# Substitutions in a minibinder against a fungal HPt domain-containing protein

The target is a fungal HPt domain-containing protein: MEIFSQIQDMDDDDEDDEEGGHEFSKGIVWGYFEQAENTFKSMEEAIAEPSLSKLSSLGHFLKGSSAALGIIKLQDSCEKMQHYGNLRDEEVGAPLTEDEALKRIKVLLADCKRDYAVANRWLRRLYGEEI

The starting design is a 93-residue minibinder: PPPSGLSRELKDRILRFLPLVHIVDRSGRAYRLAVAYEERMDRLSFDEVRAFLRRQIRILRENIDPEKRYLIRKLIREARRLLREVDEEERRQ

This is the structural model for those sequences.
């Protein structure tokens, strides 16, 4: 994965890194874990106190973080959430009602959590910290 | 001013670097800048590319968290390296 390879290349910087520790790339990955988990909590709150504009913003935010690590499935689901929160289905170029958008977003959040769990396990295994 | 003559390689390195700043930026400002860069990168002047990288450095400095200090310092150094490469490519033209 080209983007993640660039992150790992920064582990080899001559500045004060302990060799074999992967401290830069591991820090980026754990920063992502924190962001994603906090964002999922915020998405749950925005579904319960429904705010489609907040869900669109949260989807947009997590899309960017997932792209940084090349987590394509999560990136794609977050992009759909961003557009559904704006009451649009970009695949057909059609508007959505608020009730329909919220229904789809609930399904997307479940998909996001599943895809995140897979990515989380993969990345923890990469750094020898499987739980 | 006319678009930069930056190599495709350097443009792509900048494009791939910007999402890393987003991971440490809780405000979402770095992400919005990264999207703007991706949309405009082939039309930006050298001065605009440098201004864009300097804005990312500013965002990184505003994220002064002791747990993230190592990450932020490495990201700032990479952004400064990219700035130097932009200057070097401009001088070759």
């Amino acid at each position: 994965m080209e983007i993640f390879s660039q992150i790992q290349d920064m582990d080899d910087d001559d500045e004060d890194d302990e060799e074999g520790g992967h401290e830069f790339s591991k820090g980026i990955v754990w920063g992502y874990f924190e962001q994603a988990e906090n964002t999922f909590k915020s998405m749950e709150e925005a579904i319960a106190e429904p705010s489609l504009s907040k869900l669109s913003s949260l989807g947009h935010f997590l899309k960017g973080s997932s792209a940084a690590l090349g987590i394509i499935k999560l990136q794609d689901s977050c992009e759909k959430m961003q557009h559904y929160g704006n009451l649009r289905d970009e695949e057909v170029g059609a508007p959505l009602t608020e009730d329909e958008a919220l229904k789809r977003i609930k399904v997307l959040l479940a998909d996001c959590k599943r895809d995140y769990a897979v990515a989380n396990r993969w990345l923890r295994r990469l750094y020898g910290e499987e739980i | 001013p006319p678009p930069s003559g930056l190599s495709r390689e350097l443009k792509d390195r900048i494009l791939r670097f910007l999402p890393l700043v987003h991971i440490v930026d809780r405000s979402g400002r770095a992400y919005r800048l990264a999207v703007a860069y991706e949309e405009r990168m082939d039309r930006l002047s050298f001065d605009e590319v440098r201004a864009f990288l300097r804005r990312q450095i500013r965002i990184l400095r505003e994220n002064i968290d002791p747990e993230k200090r190592y990450l932020i310092r490495k990201l700032i150094r990479e952004a400064r390296r990219l700035l130097r490469e932009v200057d070097e490519e401009e001088r070759r033209q």

The site is mostly helical. The target offers nonpolar side chains such as I3, I7, M10, F24 and F61, with glycines at 27, 31 and 64 and an acidic loop that includes D13, D14, D16 and D17. In the starting design, binder helix 1 reaches from target I3 to Q35 and F61, helix 2 meets H60, and helix 4 lies against F24 and the loop. All structures here are predicted, and every verdict on binding is computed from them rather than measured. Each step modifies the baseline, meaning the best design so far.

Step 1. Relative to the baseline, R26F with L71F makes a far poorer predicted binder and is set aside. Binder loop residue R26 forms a salt bridge with target E34, while L71 on helix 4 rests against target F24 and G27. Phenylalanine removes the charge at one position and may crowd the other, but the variant cannot be placed reliably, and neither substitution can be singled out.

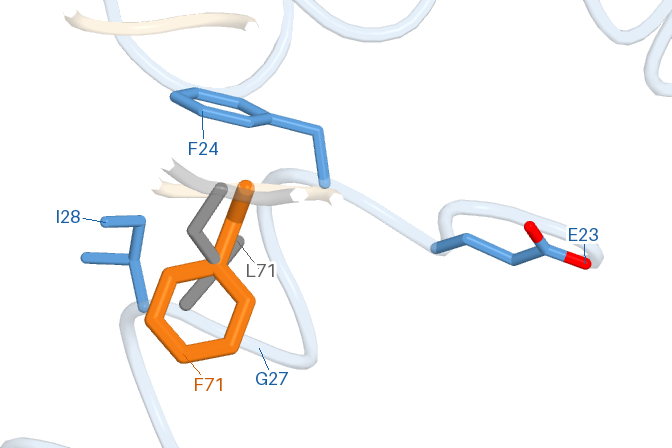
L71F near target F24 and G27, with the old side chain gray, the new one orange and target residues blue. The close-ups each come from a single predicted structure, whose polar contacts are dashed; the discussion ignores those that don't recur across predictions.

Step 2. The pair L71M and L75V is predicted to underperform the baseline and is dropped. Both helix 4 leucines lie against target F24. Methionine is more flexible and valine shorter, so they may cover that ring less snugly, although the modelled complex is too uncertain to show this.

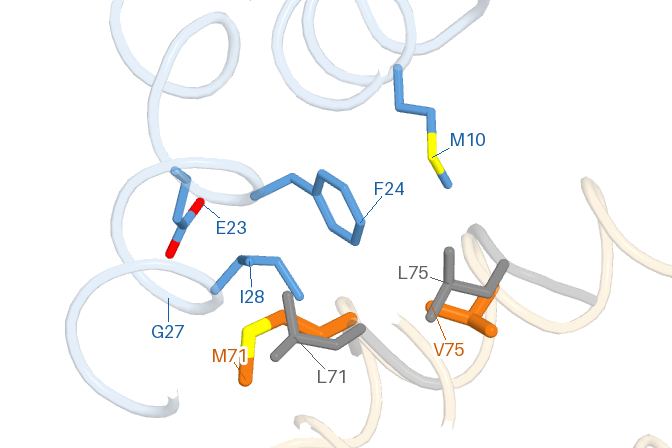
L71M and L75V with target M10, F24 and G27.

Step 3. For the variant carrying F17S and V24Q, the computed verdict is a severely impaired binder, so the baseline stays. On binder helix 1, F17 only grazes target Q6 and V24 has no consistent partner, and the variant finds no dependable binding position. Contacts do not explain the loss; perhaps two polar replacements disturb the binder's own hydrophobic packing.

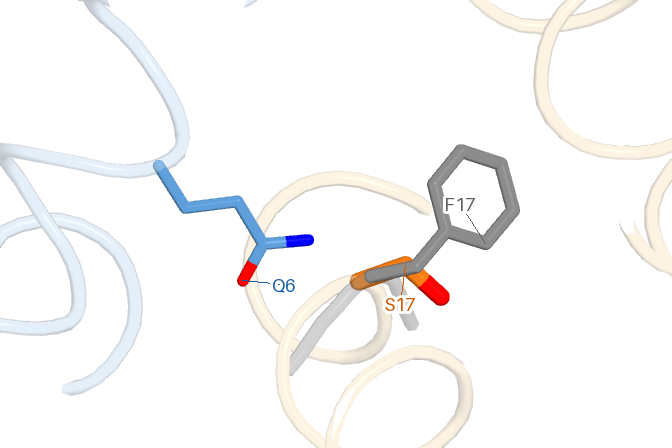
F17S near target Q6, with the variant laid onto the earlier design's pose.

Step 4. With H22V and D25T, the predicted hold on the target is far firmer, and both enter the baseline. Binder H22 on helix 1 makes hydrogen bonds involving target Q35, F61 and S65, whereas V22 simply rests against F61. Position 25 has no lasting contact before or after. Elsewhere, binder E38 gains a salt bridge to target K63, and binder K74 meets target D14. A compact nonpolar residue may seat the helix better than histidine, though D25T could also contribute. Losing hydrogen bonds need not make a design worse.

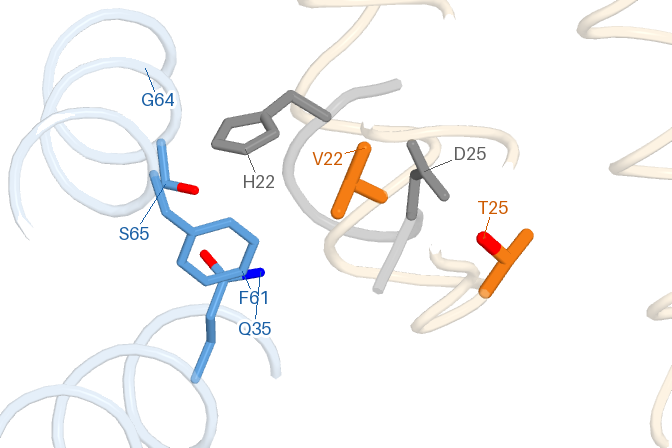
H22V and D25T with target Q35, F61, G64 and S65.

Step 5. What Y70K does to predicted binding is weaken it, so tyrosine stays. Binder Y70, on helix 4, hydrogen-bonds to target D17 and lies against E23 and F24. Lysine only skims target D16, E18 and E23. A positive charge looks attractive beside so many acids, but apparently does not repay the loss of the ring and its hydroxyl.

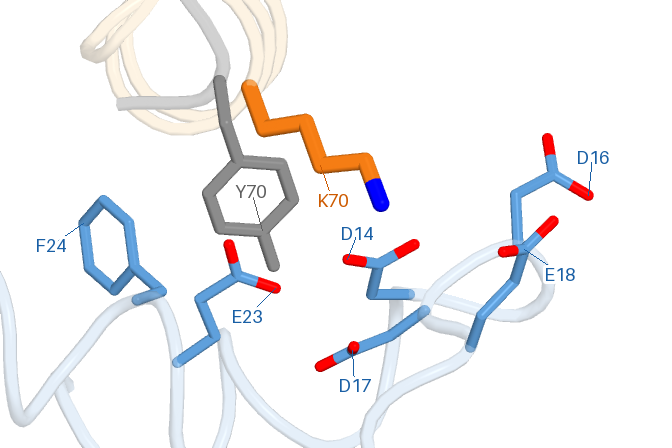
Y70K among target D16, D17, E18, E23 and F24.

Step 6. Y70S is evaluated next, and the result is a looser predicted binder that is not kept. Serine retains a hydroxyl but holds none of tyrosine's contacts, and binder K74 and R77 lose their salt bridges to target D14. Together with the lysine result, this suggests that the ring's bulk and reach help position helix 4.

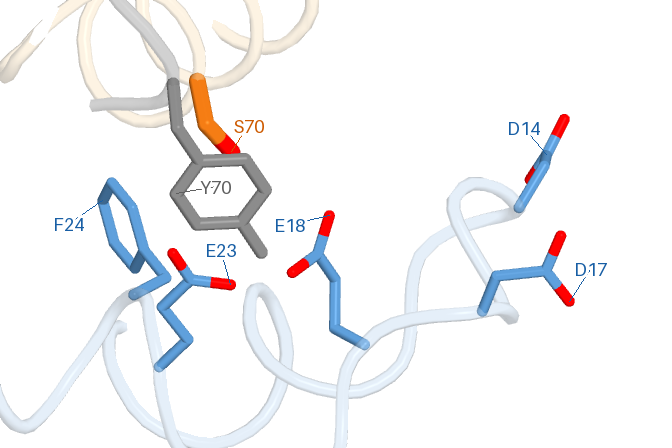
Y70S with target D14, D17, E23 and F24.

Step 7. P19W makes the design a better predicted binder and joins the baseline. On binder helix 1, proline touches target G64 and A68, while tryptophan covers F61 and G64. The backbones of binder V22 and I23 gain hydrogen bonds to target Q35, which binder R26 now also touches, though binder R16 leaves target I3. Glycine exposes a flat patch of helix, which plausibly suits a flat ring.

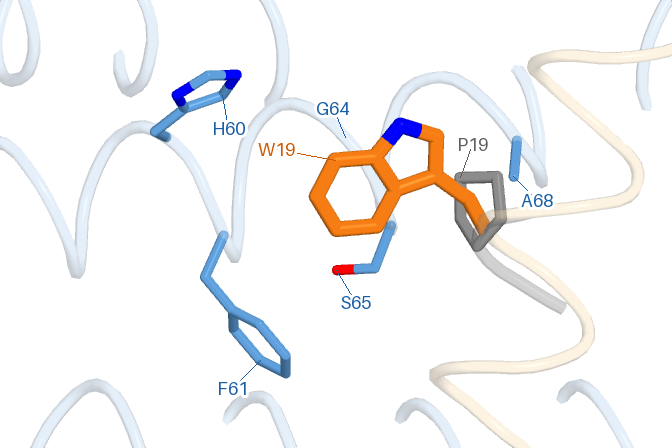
P19W beside target F61, G64 and A68.

Step 8. R16Y roughly matches the baseline in predicted binding and is not carried forward. On binder helix 1, arginine hydrogen-bonds to target Q6 and leans on Q6 and A68. Tyrosine instead contacts target I3, A67 and A68. Binder R77 gains a salt bridge to target D13, while binder V22 loses its backbone bond to target Q35. The gains and losses appear to cancel.

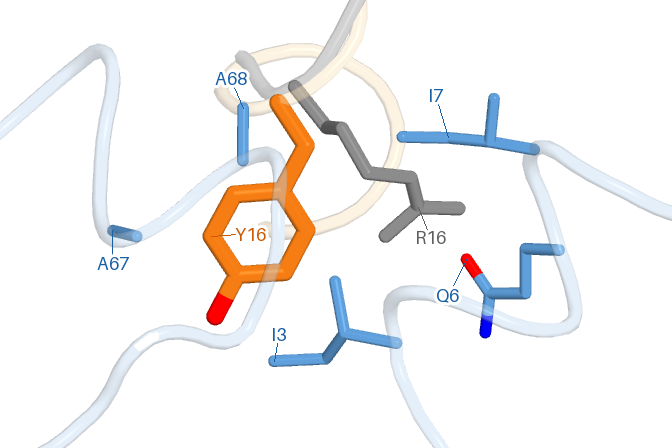
R16Y with target I3, Q6, A67 and A68.

Step 9. For W19H with V35L, the computed verdict is an improved binder, and both are kept. Histidine stays over target G64 but gives up F61, while leucine on helix 2 touches target H60 as valine does. Binder Y31 gains a hydrogen bond to the backbone of target F61, and binder R16 picks up target I3 and A67. The Q35 contacts from step 7 disappear. A smaller ring and a longer aliphatic side chain may let the two helices settle together, but their effects are not separated.

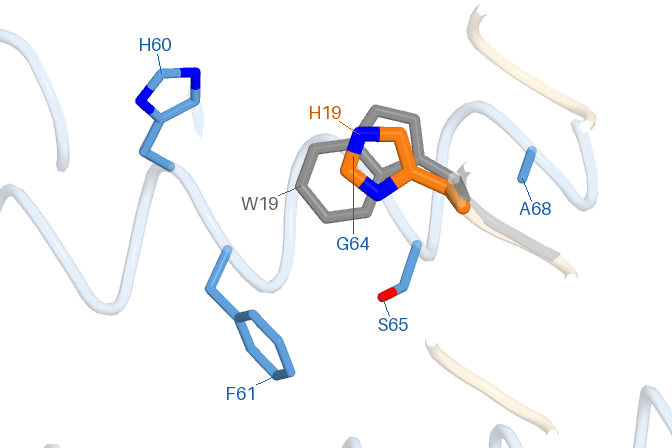
W19H beside target H60, F61 and G64.

Step 10. With I23Q and R26N, the modelled hold is looser, and the baseline stands. Binder I23 on helix 1 nestles against target G31, Y32 and S65. Glutamine contacts target I28, G31 and Q35 instead, hydrogen-bonding to the I28 backbone. Binder N26 lacks the bridge to target E34 and only brushes Q35, while binder L20 gains contact with target A68. On this evidence alone, either substitution could be responsible.

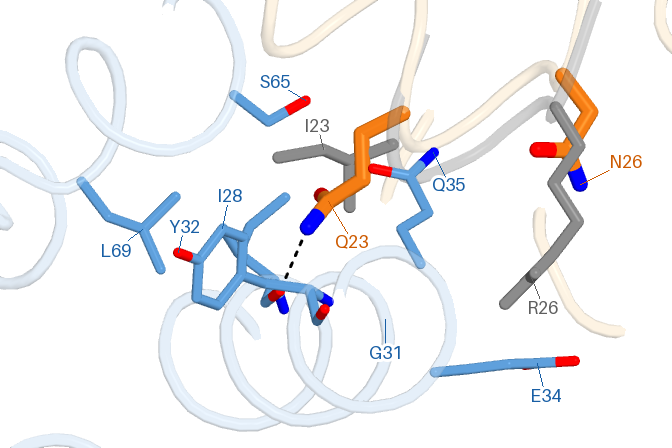
I23Q and R26N with target I28, G31, Y32, E34, Q35 and S65.

Step 11. R26G leaves predicted binding about as it is, and arginine is retained. Glycine has no side chain to pair with target E34, and binder R16 also loses contact with target A67. The salt bridge seems to be worth little, as is common when water competes for both charges.

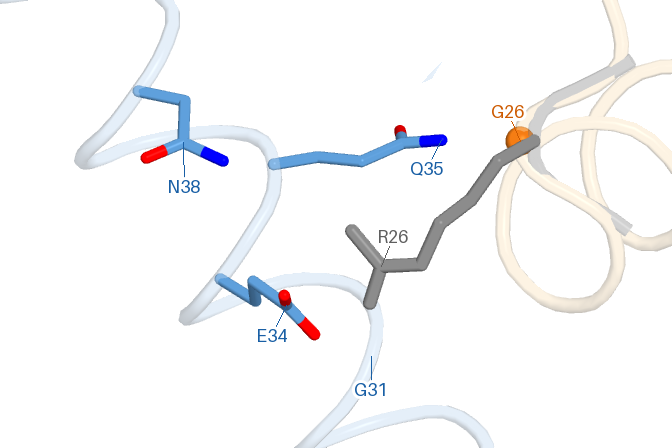
R26G near target E34 and Q35.

Step 12. Here R13K and R73K are evaluated, and the variant is expected to bind about as tightly as the baseline, which stays. Binder R13 on helix 1 just reaches target Q6, as R73 on helix 4 does target D16; neither lysine keeps a contact. Binder L20 gains target A68, and binder R77 loses its bridge to target D13. These charge-preserving changes at the rim probably have little to disturb.

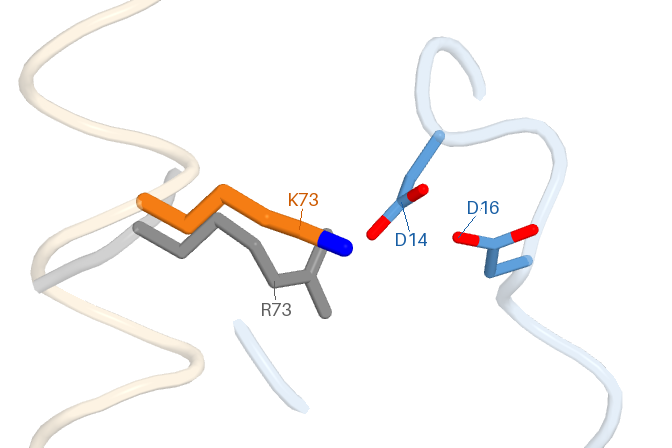
R73K near target D14 and D16.

Step 13. Relative to the baseline, R26K makes an equivalent predicted binder and is not adopted. Lysine trades the salt bridge with target E34 for a hydrogen bond to the backbone of target G31, again suggesting a tolerant position in the binder's loop.

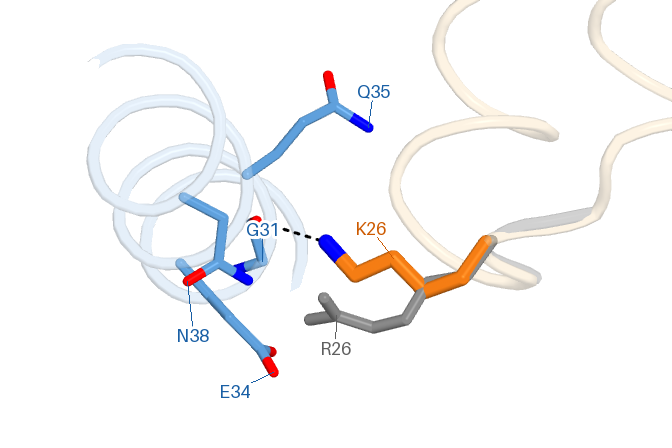
R26K with target G31 and E34.

Step 14. The pair E9N and H19I is predicted to underperform the baseline and is discarded. Binder position 9, on helix 1, stays clear of the target in both forms. Isoleucine touches target A68 instead of G64, binder R16 loses target I3 and A67, and binder I23 loses target Y32. H19I is the likelier cause, since a branched side chain may fit over glycine less well than a ring, but it is not tested alone.

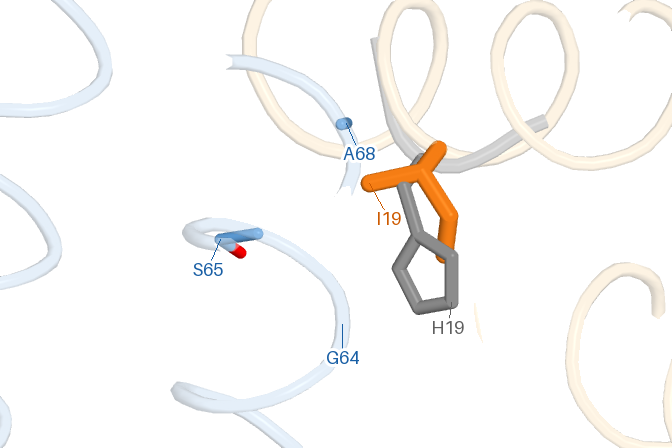
H19I beside target G64, S65 and A68.

Step 15. For E9D, the computed verdict is an equivalent binder, and the baseline is unchanged. Neither acid engages the target consistently. The bridge between binder R77 and target D13 goes missing, once more without evident cost.

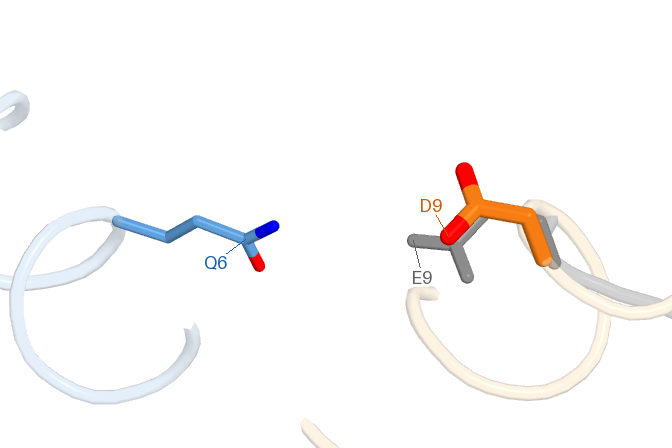
E9D with target Q6.

Step 16. Judged against the baseline, the R26N variant's predicted hold is neither firmer nor looser, so arginine remains. Asparagine gives up the bridge to target E34 and finds no stable replacement. Because R26N alone is tolerated, the decline in step 10 points to I23Q, probably because a polar amide replaces well-fitted nonpolar packing.

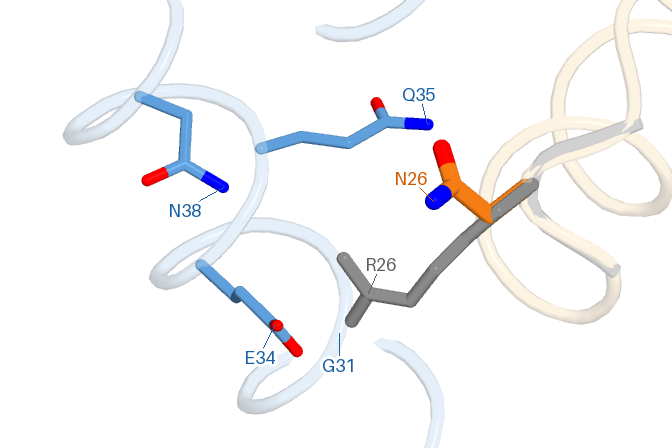
R26N near target G31, E34 and Q35.

The best design carries P19H, H22V, D25T and V35L and is predicted to bind far better than the start, with a confidently modelled interface: PPPSGLSRELKDRILRFLHLVVIVTRSGRAYRLALAYEERMDRLSFDEVRAFLRRQIRILRENIDPEKRYLIRKLIREARRLLREVDEEERRQ

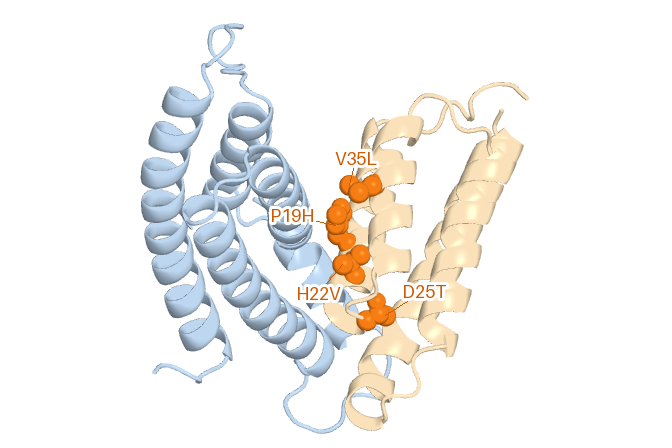
The whole final complex, with the target pale blue, the binder pale orange and side chains that differ from the start as orange spheres.

On binder helix 1, the predictions favor a ring at position 19 over target G64 and isoleucine at 23 against target G31, Y32 and S65. Binder L20 adds packing against target I7 and I28, and position 16 accepts arginine or tyrosine. Valine at 22 with threonine at 25 is strongly favored as a pair, although neither is a steady contact in the final model. On helix 2, the best design sets Y31 against target F61, L35 against target H60 and acidic E38 opposite target K63.

On helix 4, the predictions favor surrounding target F24 with binder Y70, L71 and L75, while binder K74 and R77 face the acidic loop. Binder position 26 accepts glycine, lysine or asparagine, and positions 9, 13 and 73 tolerate conservative changes. The predictions argue against lysine or serine at 70, glutamine at 23 and probably isoleucine at 19. They also counsel caution in replacing the leucines at 71 and 75, or in making binder F17 and V24 polar together, however little those two touch the target.